Engineer: The surface this binder covers on the bacterial toxin CcdB combines a hydrophobic stretch of the C-terminal helix with neighboring strands and polar loops.

The target sequence is: MSRLNLYNNHLLELAESYPYLLDIQNNQMQTGTRIVALVRKSSCSDISITSLKFSYAGEQYSASLLDLFTVSERNLTVPLAQLDHLKAALTNAVDFIFVD

The starting minibinder, 93 residues long, is: DKEPKKLIKDFQKAADDEDFEESFEVAFQMEPFIDENFGKLAKKKFKRLTKIFKEAVEDDDEEDEETRKEIKLAGFRVLGFFKFAIDYLINRQ

Here is the predicted structure of the unmutated complex.
């Protein structure tokens, strides 16, 4: 249960377009819910500082930090992967979004 | 910090109770906090999310389960972004 864990999207109404959720919440903010970004398949023209791109299970994905949800921790079961290598990109994206 | 955490709690409770008008009232109170603490991108995104949520609440149909799920989802997008903003302030990089 930590930042940058990848999960199956339990929200079935969204799962066809967004098969995964990426946890982007700082570990110090432990509130029984998590902030997650919606993960979709990446297009070749999808270049944005506010999106994190990564590979999983032989496919390319993108997580937009502008497409966020709050979800209960109870719905985030066993993580599929821990994407720690995205930490620098996440930090850059967060700064871009919130620093003026 | 007490007020932002209270807004999060109040929104979550109202959304869980499917009191969407109260949820939007809380979202409306979140907007000044965003405006005072963050730059143009965050302000524009939050305003867009609250506008979408407001429009969803105005189209509520108590007998249409899919419509109510969409309203709840729009609300959780507002809350998710607000929580992310608060998380940023608490854990500055």
């Amino acid at each position: 249960m930590s930042r940058l864990n990848l999960y199956n999207n339990h929200l079935l109404e969204l799962a066809e377009s967004y098969p995964y959720l990426l946890d982007i919440q700082n570990n110090q903010m432990q509130t029984g819910t998590r902030i997650v970004a919606l993960v979709r398949k990446s297009s070749c023209s999808d270049i944005s500082i506010t999106s994190l791109k990564f590979s999983y299970a032989g496919e390319q994905y993108s997580a937009s930090l502008l497409d966020l949800f709050t979800v209960s921790e109870r719905n985030l079961t066993v993580p599929l992967a821990q994407l720690d290598h995205l930490k620098a990109a996440l930090t850059n994206a967060v700064d871009f979004i919130f620093v003026d | 910090d007490k007020e932002p955490k209270k807004l999060i709690k109040d929104f979550q409770k109202a959304a869980d109770d499917e009191d969407f008008e109260e949820s939007f009232e809380v979202a409306f109170q979140m907007e000044p906090f965003i405006d005072e603490n963050f730059g143009k991108l965050a302000k524009k995104k939050f305003k867009r999310l609250t506008k979408i949520f407001k429009e969803a609440v105005e189209d509520d149909d108590e007998e249409d389960e899919e419509t109510r799920k969409e309203i709840k989802l729009a609300g959780f997008r507002v809350l998710g972004f607000f929580k992310f903003a608060i998380d940023y302030l608490i854990n500055r990089q």

Analyst: The binder's helix 4 supplies most contacts, helped by helix 3 and the preceding loop. Nothing here is measured; structures and binding effects are all predictions.

Engineer: Is binding lost with the binder replacements L73N and D87E?

Analyst: No, it's predicted to improve, and this variant becomes the baseline. In helix 4, N73 gives up leucine's contact with target L14 but hydrogen-bonds to target E13. The longer E87 keeps a bond to the backbone of target N26 and also reaches Q25. Binder F76, G80 and N91 gain hydrogen bonds too. Either replacement could be responsible.

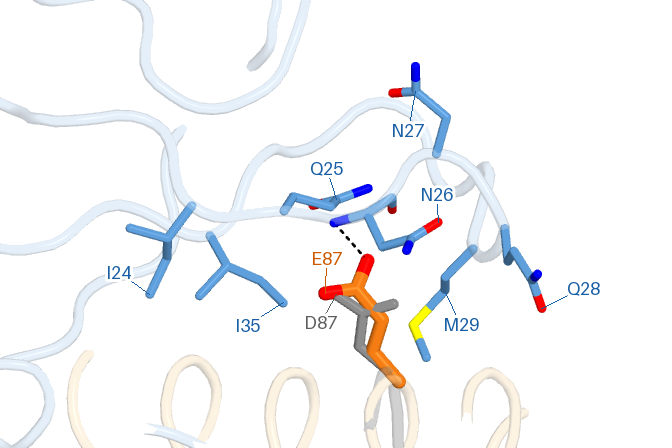
D87E near target Q25, N26 and M29, with the old side chain gray, the new one orange and target residues blue. Here and below, any dashes link polar atoms that lie close in one sampled model; the description keeps to bonds found in a majority of the models.

Engineer: True or false: with I8W, K40H and R92H, the binder no longer binds as well as the baseline.

Analyst: True, it's predicted to bind less well. W8 in helix 1 rests against target M29 and T31, H40 makes a backbone hydrogen bond to target D100, and H92 grazes target D95. However, binder F76 loses its backbone bond with target T70, which may outweigh those additions.

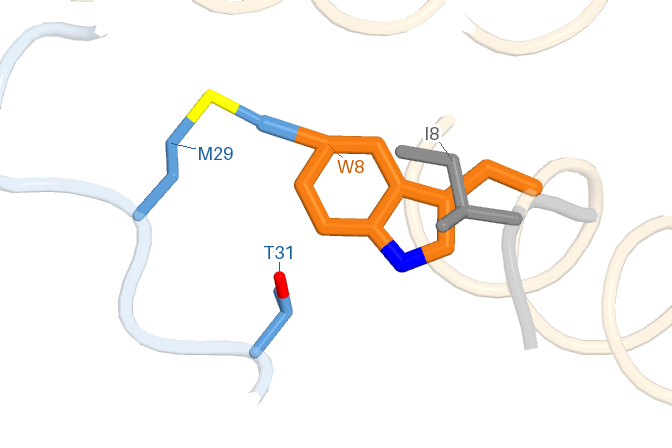
I8W beside target M29 and T31.

Engineer: Gain, loss or no change from L41F, R77K and I86L?

Analyst: A predicted loss. The bulkier F41 in helix 3 reaches target L66 but lets go of D100. K77 and L86 keep their partners, while the bond between binder F76 and target T70 again disappears.

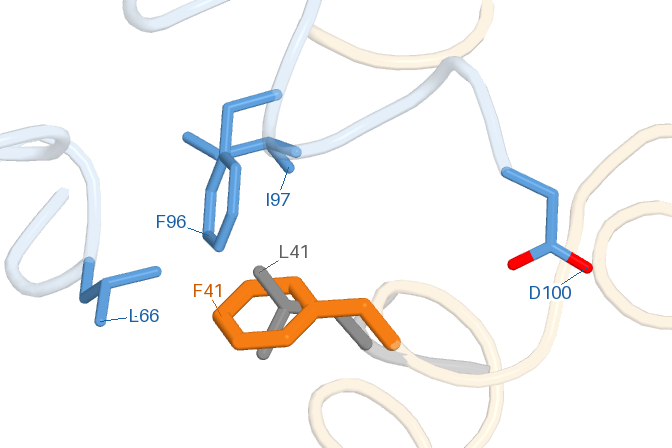
L41F among target L66, F96, I97 and D100.

Engineer: Imagine the baseline with only F38Y, R77Y and L79S changed. How would its affinity compare?

Analyst: Far lower, by prediction. The original residues lie against target F98, F69 and T70, respectively. Serine may be too small to preserve leucine's packing, but the variant has no reliable placement, so the cause is unclear.

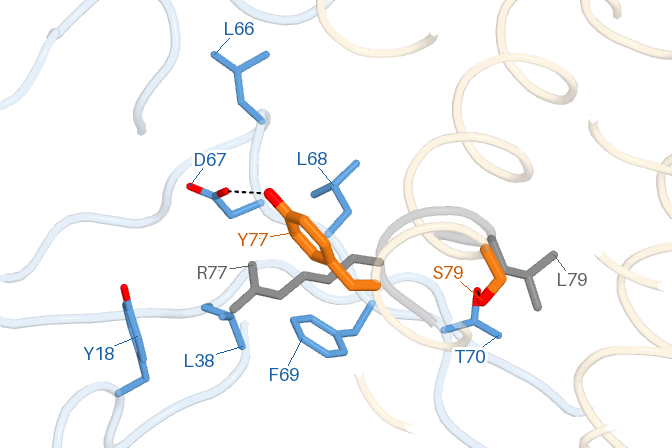
R77Y and L79S near target D67, F69 and T70.

Engineer: Is binding lost with F38Y, L41T and I86L?

Analyst: Yes, predicted binding declines. Y38 still meets target F98, and L86 target M29. The shorter, more polar T41 retains target I97 but loses F96 and D100, suggesting that this position needs reach.

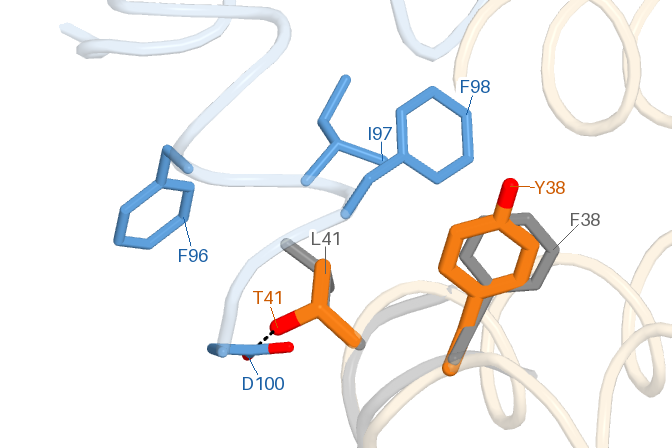
L41T and F38Y near target F96, I97, F98 and D100.

Engineer: True or false: F81I and Y88N leave binding weaker than the baseline's.

Analyst: True, in the prediction. Both remove aromatic rings from helix 4. I81 touches target L68 instead of I97 and F98, and N88 loses target V94. Poorer coverage of the target's hydrophobic helix is a plausible reason.

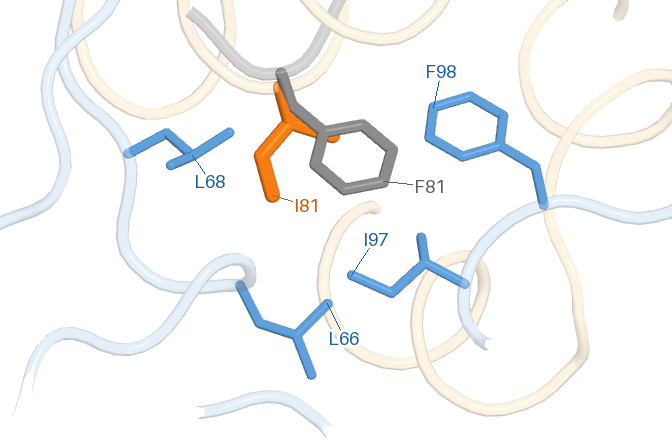
F81I among target L68, I97 and F98.

Engineer: Gain, loss or no change from A42E, G80D and A85I?

Analyst: A large predicted loss, with no dependable bound arrangement. Both alanines sit against target F98, and binder G80 bonds through its backbone to target T70. Such close quarters probably suit neither charge nor bulk.

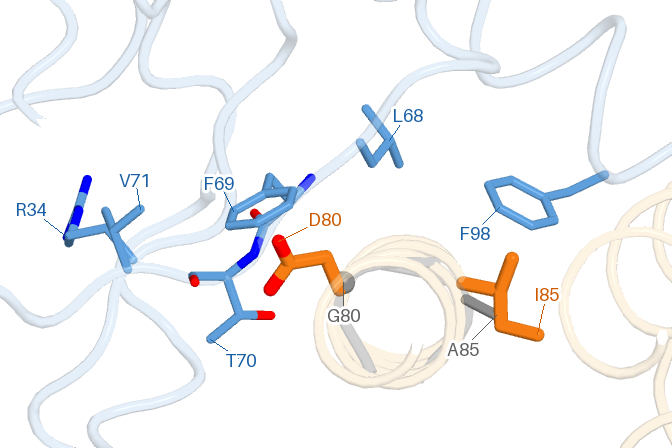
G80D and A85I laid onto the baseline's pose, near target L68, F69, T70 and F98.

Engineer: Suppose only L41K, A85V and Y88K distinguish a variant from the baseline. How does affinity compare?

Analyst: It's predicted to be much lower, and the new contacts are uncertain. All three original residues cover the target's C-terminal helix. Lysines may match that oily surface poorly, or valine may crowd target F98.

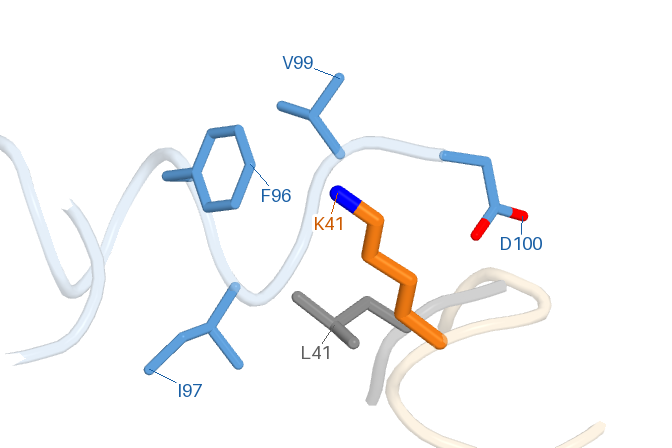
L41K near target F96, I97, V99 and D100.

Engineer: Is binding lost with G39M, E87S and Y88M?

Analyst: Yes, predicted binding falls sharply. The variant removes a flexible loop glycine, shortens the side chain lying along target Q25, N26 and M29, and takes a ring off target V94 and F98. Without a trustworthy structure, any of these could matter.

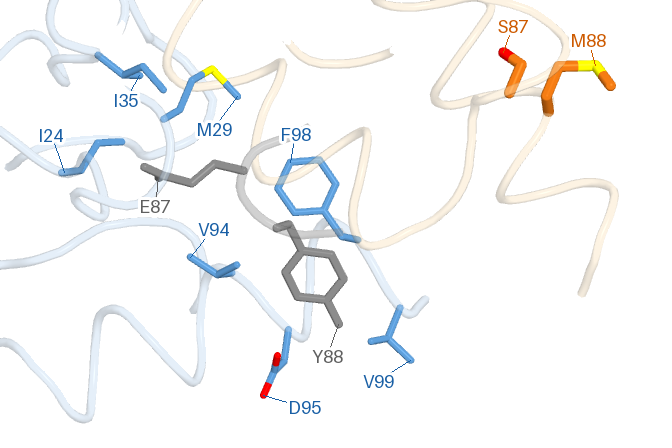
E87S and Y88M laid onto the baseline's pose, near target M29, V94 and F98.

Engineer: True or false: with K83M and F84L, the binder falls short of the baseline.

Analyst: False; it's predicted to bind better, and both join the baseline. M83 trades lysine's hydrogen bonds to target T31 and T33 for contact with M29, keeping I35. The smaller L84 retains target I24, L68 and F98 but loses I35 and V94. Aliphatic side chains may fit this largely nonpolar patch better.

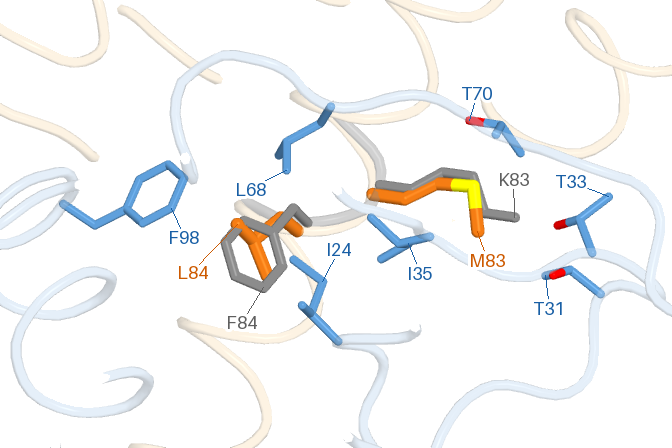
F84L and K83M among target I24, T33, I35, L68 and F98.

Engineer: Gain, loss or no change from K40H and R77F?

Analyst: A computed loss. H40 hydrogen-bonds to target D100 and F77 spreads over target L38, D67, L68 and F69. But arginine's salt bridge to target D67 goes, as do binder F76's backbone bonds to target T70. Binder K45 takes over the salt bridge, apparently without making up the difference.

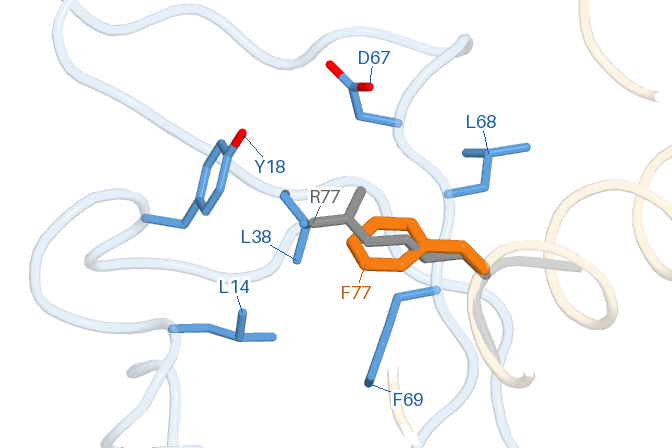
R77F near target L38, D67, L68 and F69.

Engineer: Picture the baseline with just G80Y and F81V. Where would its affinity stand?

Analyst: Far lower in the prediction, with no convincing fit. Tyrosine probably cannot squeeze in where glycine approaches target T70, and valine offers less surface to target I97 and F98.

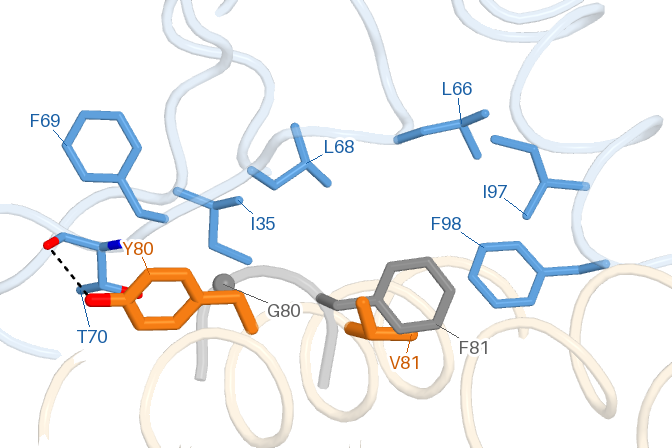
G80Y and F81V near target L68, T70, I97 and F98.

Engineer: Is binding lost with K5Q and E87K?

Analyst: Yes, modelled binding declines. Binder position 5, in helix 1, has no lasting contact either way. Reversing the charge at 87 removes contact with target Q25 and the bond to the backbone of target N26, making it the likelier cause.

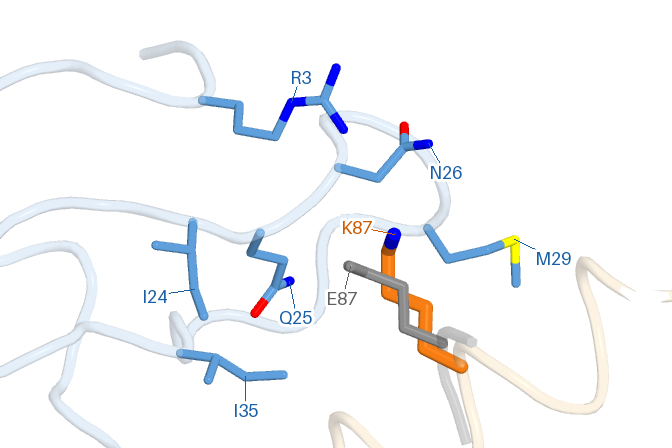
E87K beside target Q25 and N26.

Engineer: True or false: F38W, L84I and Y88F weaken binding relative to the baseline.

Analyst: True, and the predicted drop is large. The original residues all touch target F98. Phenylalanine lacks the hydroxyl that lets binder Y88 bond to target D95, while a larger ring at 38 or different branching at 84 might disturb packing. The modelled complex is too uncertain to decide.

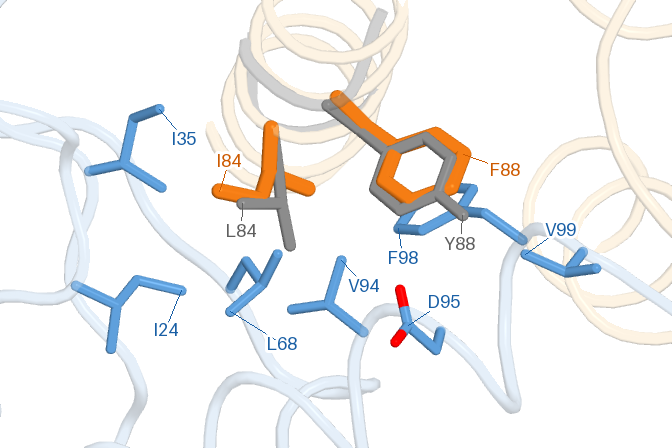
L84I and Y88F near target I24, L68, D95 and F98.

Engineer: Gain, loss or no change from K69L, E70K and I71V?

Analyst: Essentially no predicted change, so the baseline stays. In helix 4, L69 only brushes target E13, where lysine rests against it, and the other two positions make no consistent contact before or after.

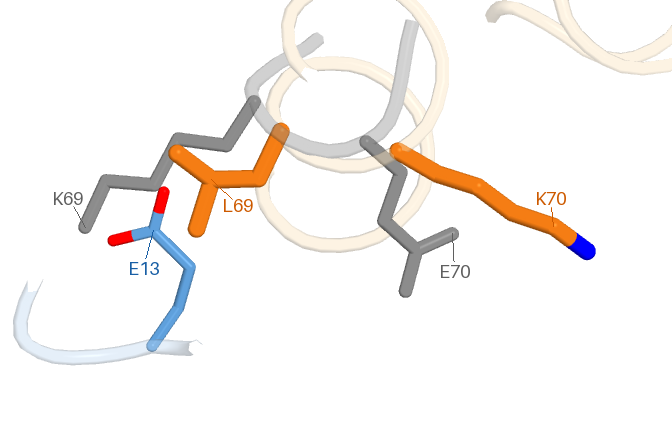
K69L and E70K near target E13.

Engineer: Imagine changing only K45H, K69L and F76Y. How would affinity compare?

Analyst: Predicted affinity is higher, and all three enter the baseline. H45 preserves the bond to the backbone of target L66, L69 lies against target E13, and Y76 stays on target F69. The partners are the same, so the contacts don't explain the gain.

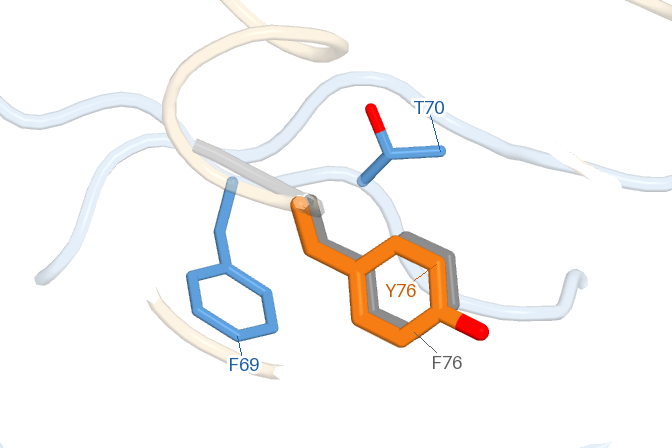
F76Y beside target F69 and T70.

Engineer: Is binding lost with K5L, G80A and I86V?

Analyst: No, a gain is predicted, and these are carried forward. L5 stays off the interface and V86 remains on target M29. A80 loses glycine's backbone bond to target T70 but nestles against L68 and F69. Its methyl group may fill a small gap and steady the helix, though no variant isolates it.

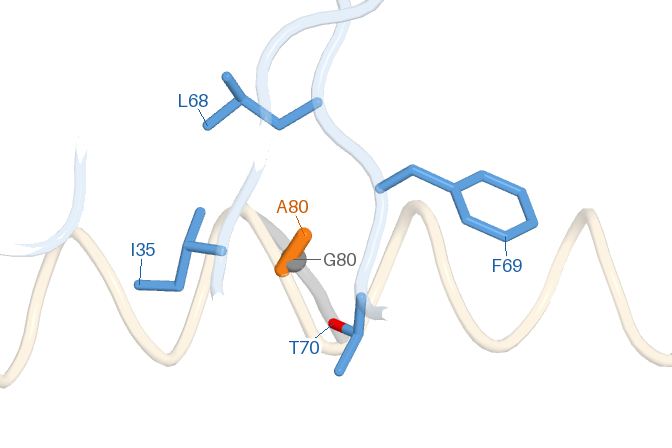
G80A beside target L68, F69 and T70.

Engineer: True or false: with K9N and L41R, the binder no longer matches the baseline.

Analyst: False; it's expected to bind about as well, and neither is kept. N9 loses a glancing contact with target Q30. R41 gives up packing against target I97 but still touches F96 and bonds to the backbones of F96 and V99, perhaps an even trade.

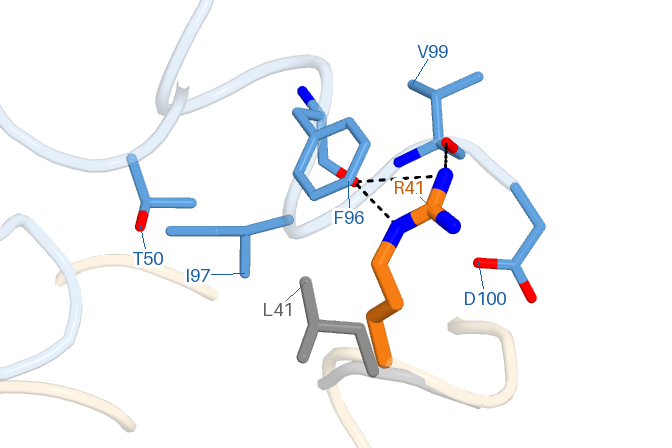
L41R near target F96, I97 and V99.

Engineer: Which design is best overall?

Analyst: The one carrying K5L, K45H, K69L, L73N, F76Y, G80A, K83M, F84L, I86V and D87E. It's predicted to bind far better than the start, with a confidently modelled interface.

Its sequence is: DKEPLKLIKDFQKAADDEDFEESFEVAFQMEPFIDENFGKLAKKHFKRLTKIFKEAVEDDDEEDEETRLEIKNAGYRVLAFFMLAVEYLINRQ

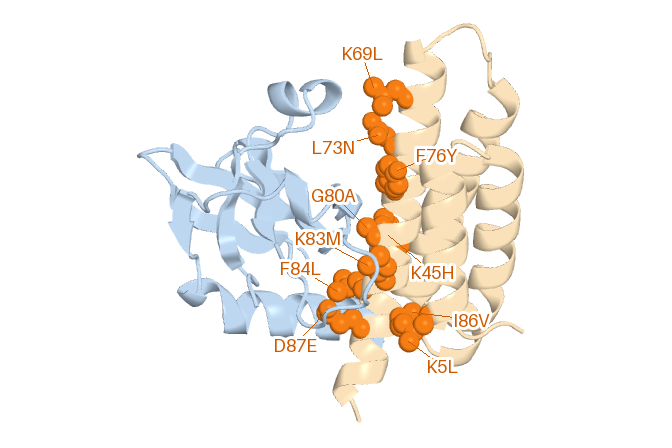
The final complex, with the target pale blue, the binder pale orange and side chains that differ from the start as orange spheres.

Engineer: What does this target want from a binder?

Analyst: The replacements come in groups, so individual preferences are inferences. The predictions favor a hydrophobic enclosure for target F98: aromatic F38, F81 and Y88, aliphatic L84, and small A42 and A85 on the binder. Nearby, they favor alanine at binder position 80 and nonpolar M83 and V86 against target M29. Binder position 41 suits leucine or arginine, both long enough to reach target F96.

Around that core, they favor polar partners: binder H45 for the backbone of target L66, N73 for target E13, R77 for target D67, E87 for the backbone of target N26 and N27, and the Y88 hydroxyl for target D95. They disfavor bulk or charge at binder position 80, larger residues at 85, lysine at 87, and giving up R77, F81 or Y88.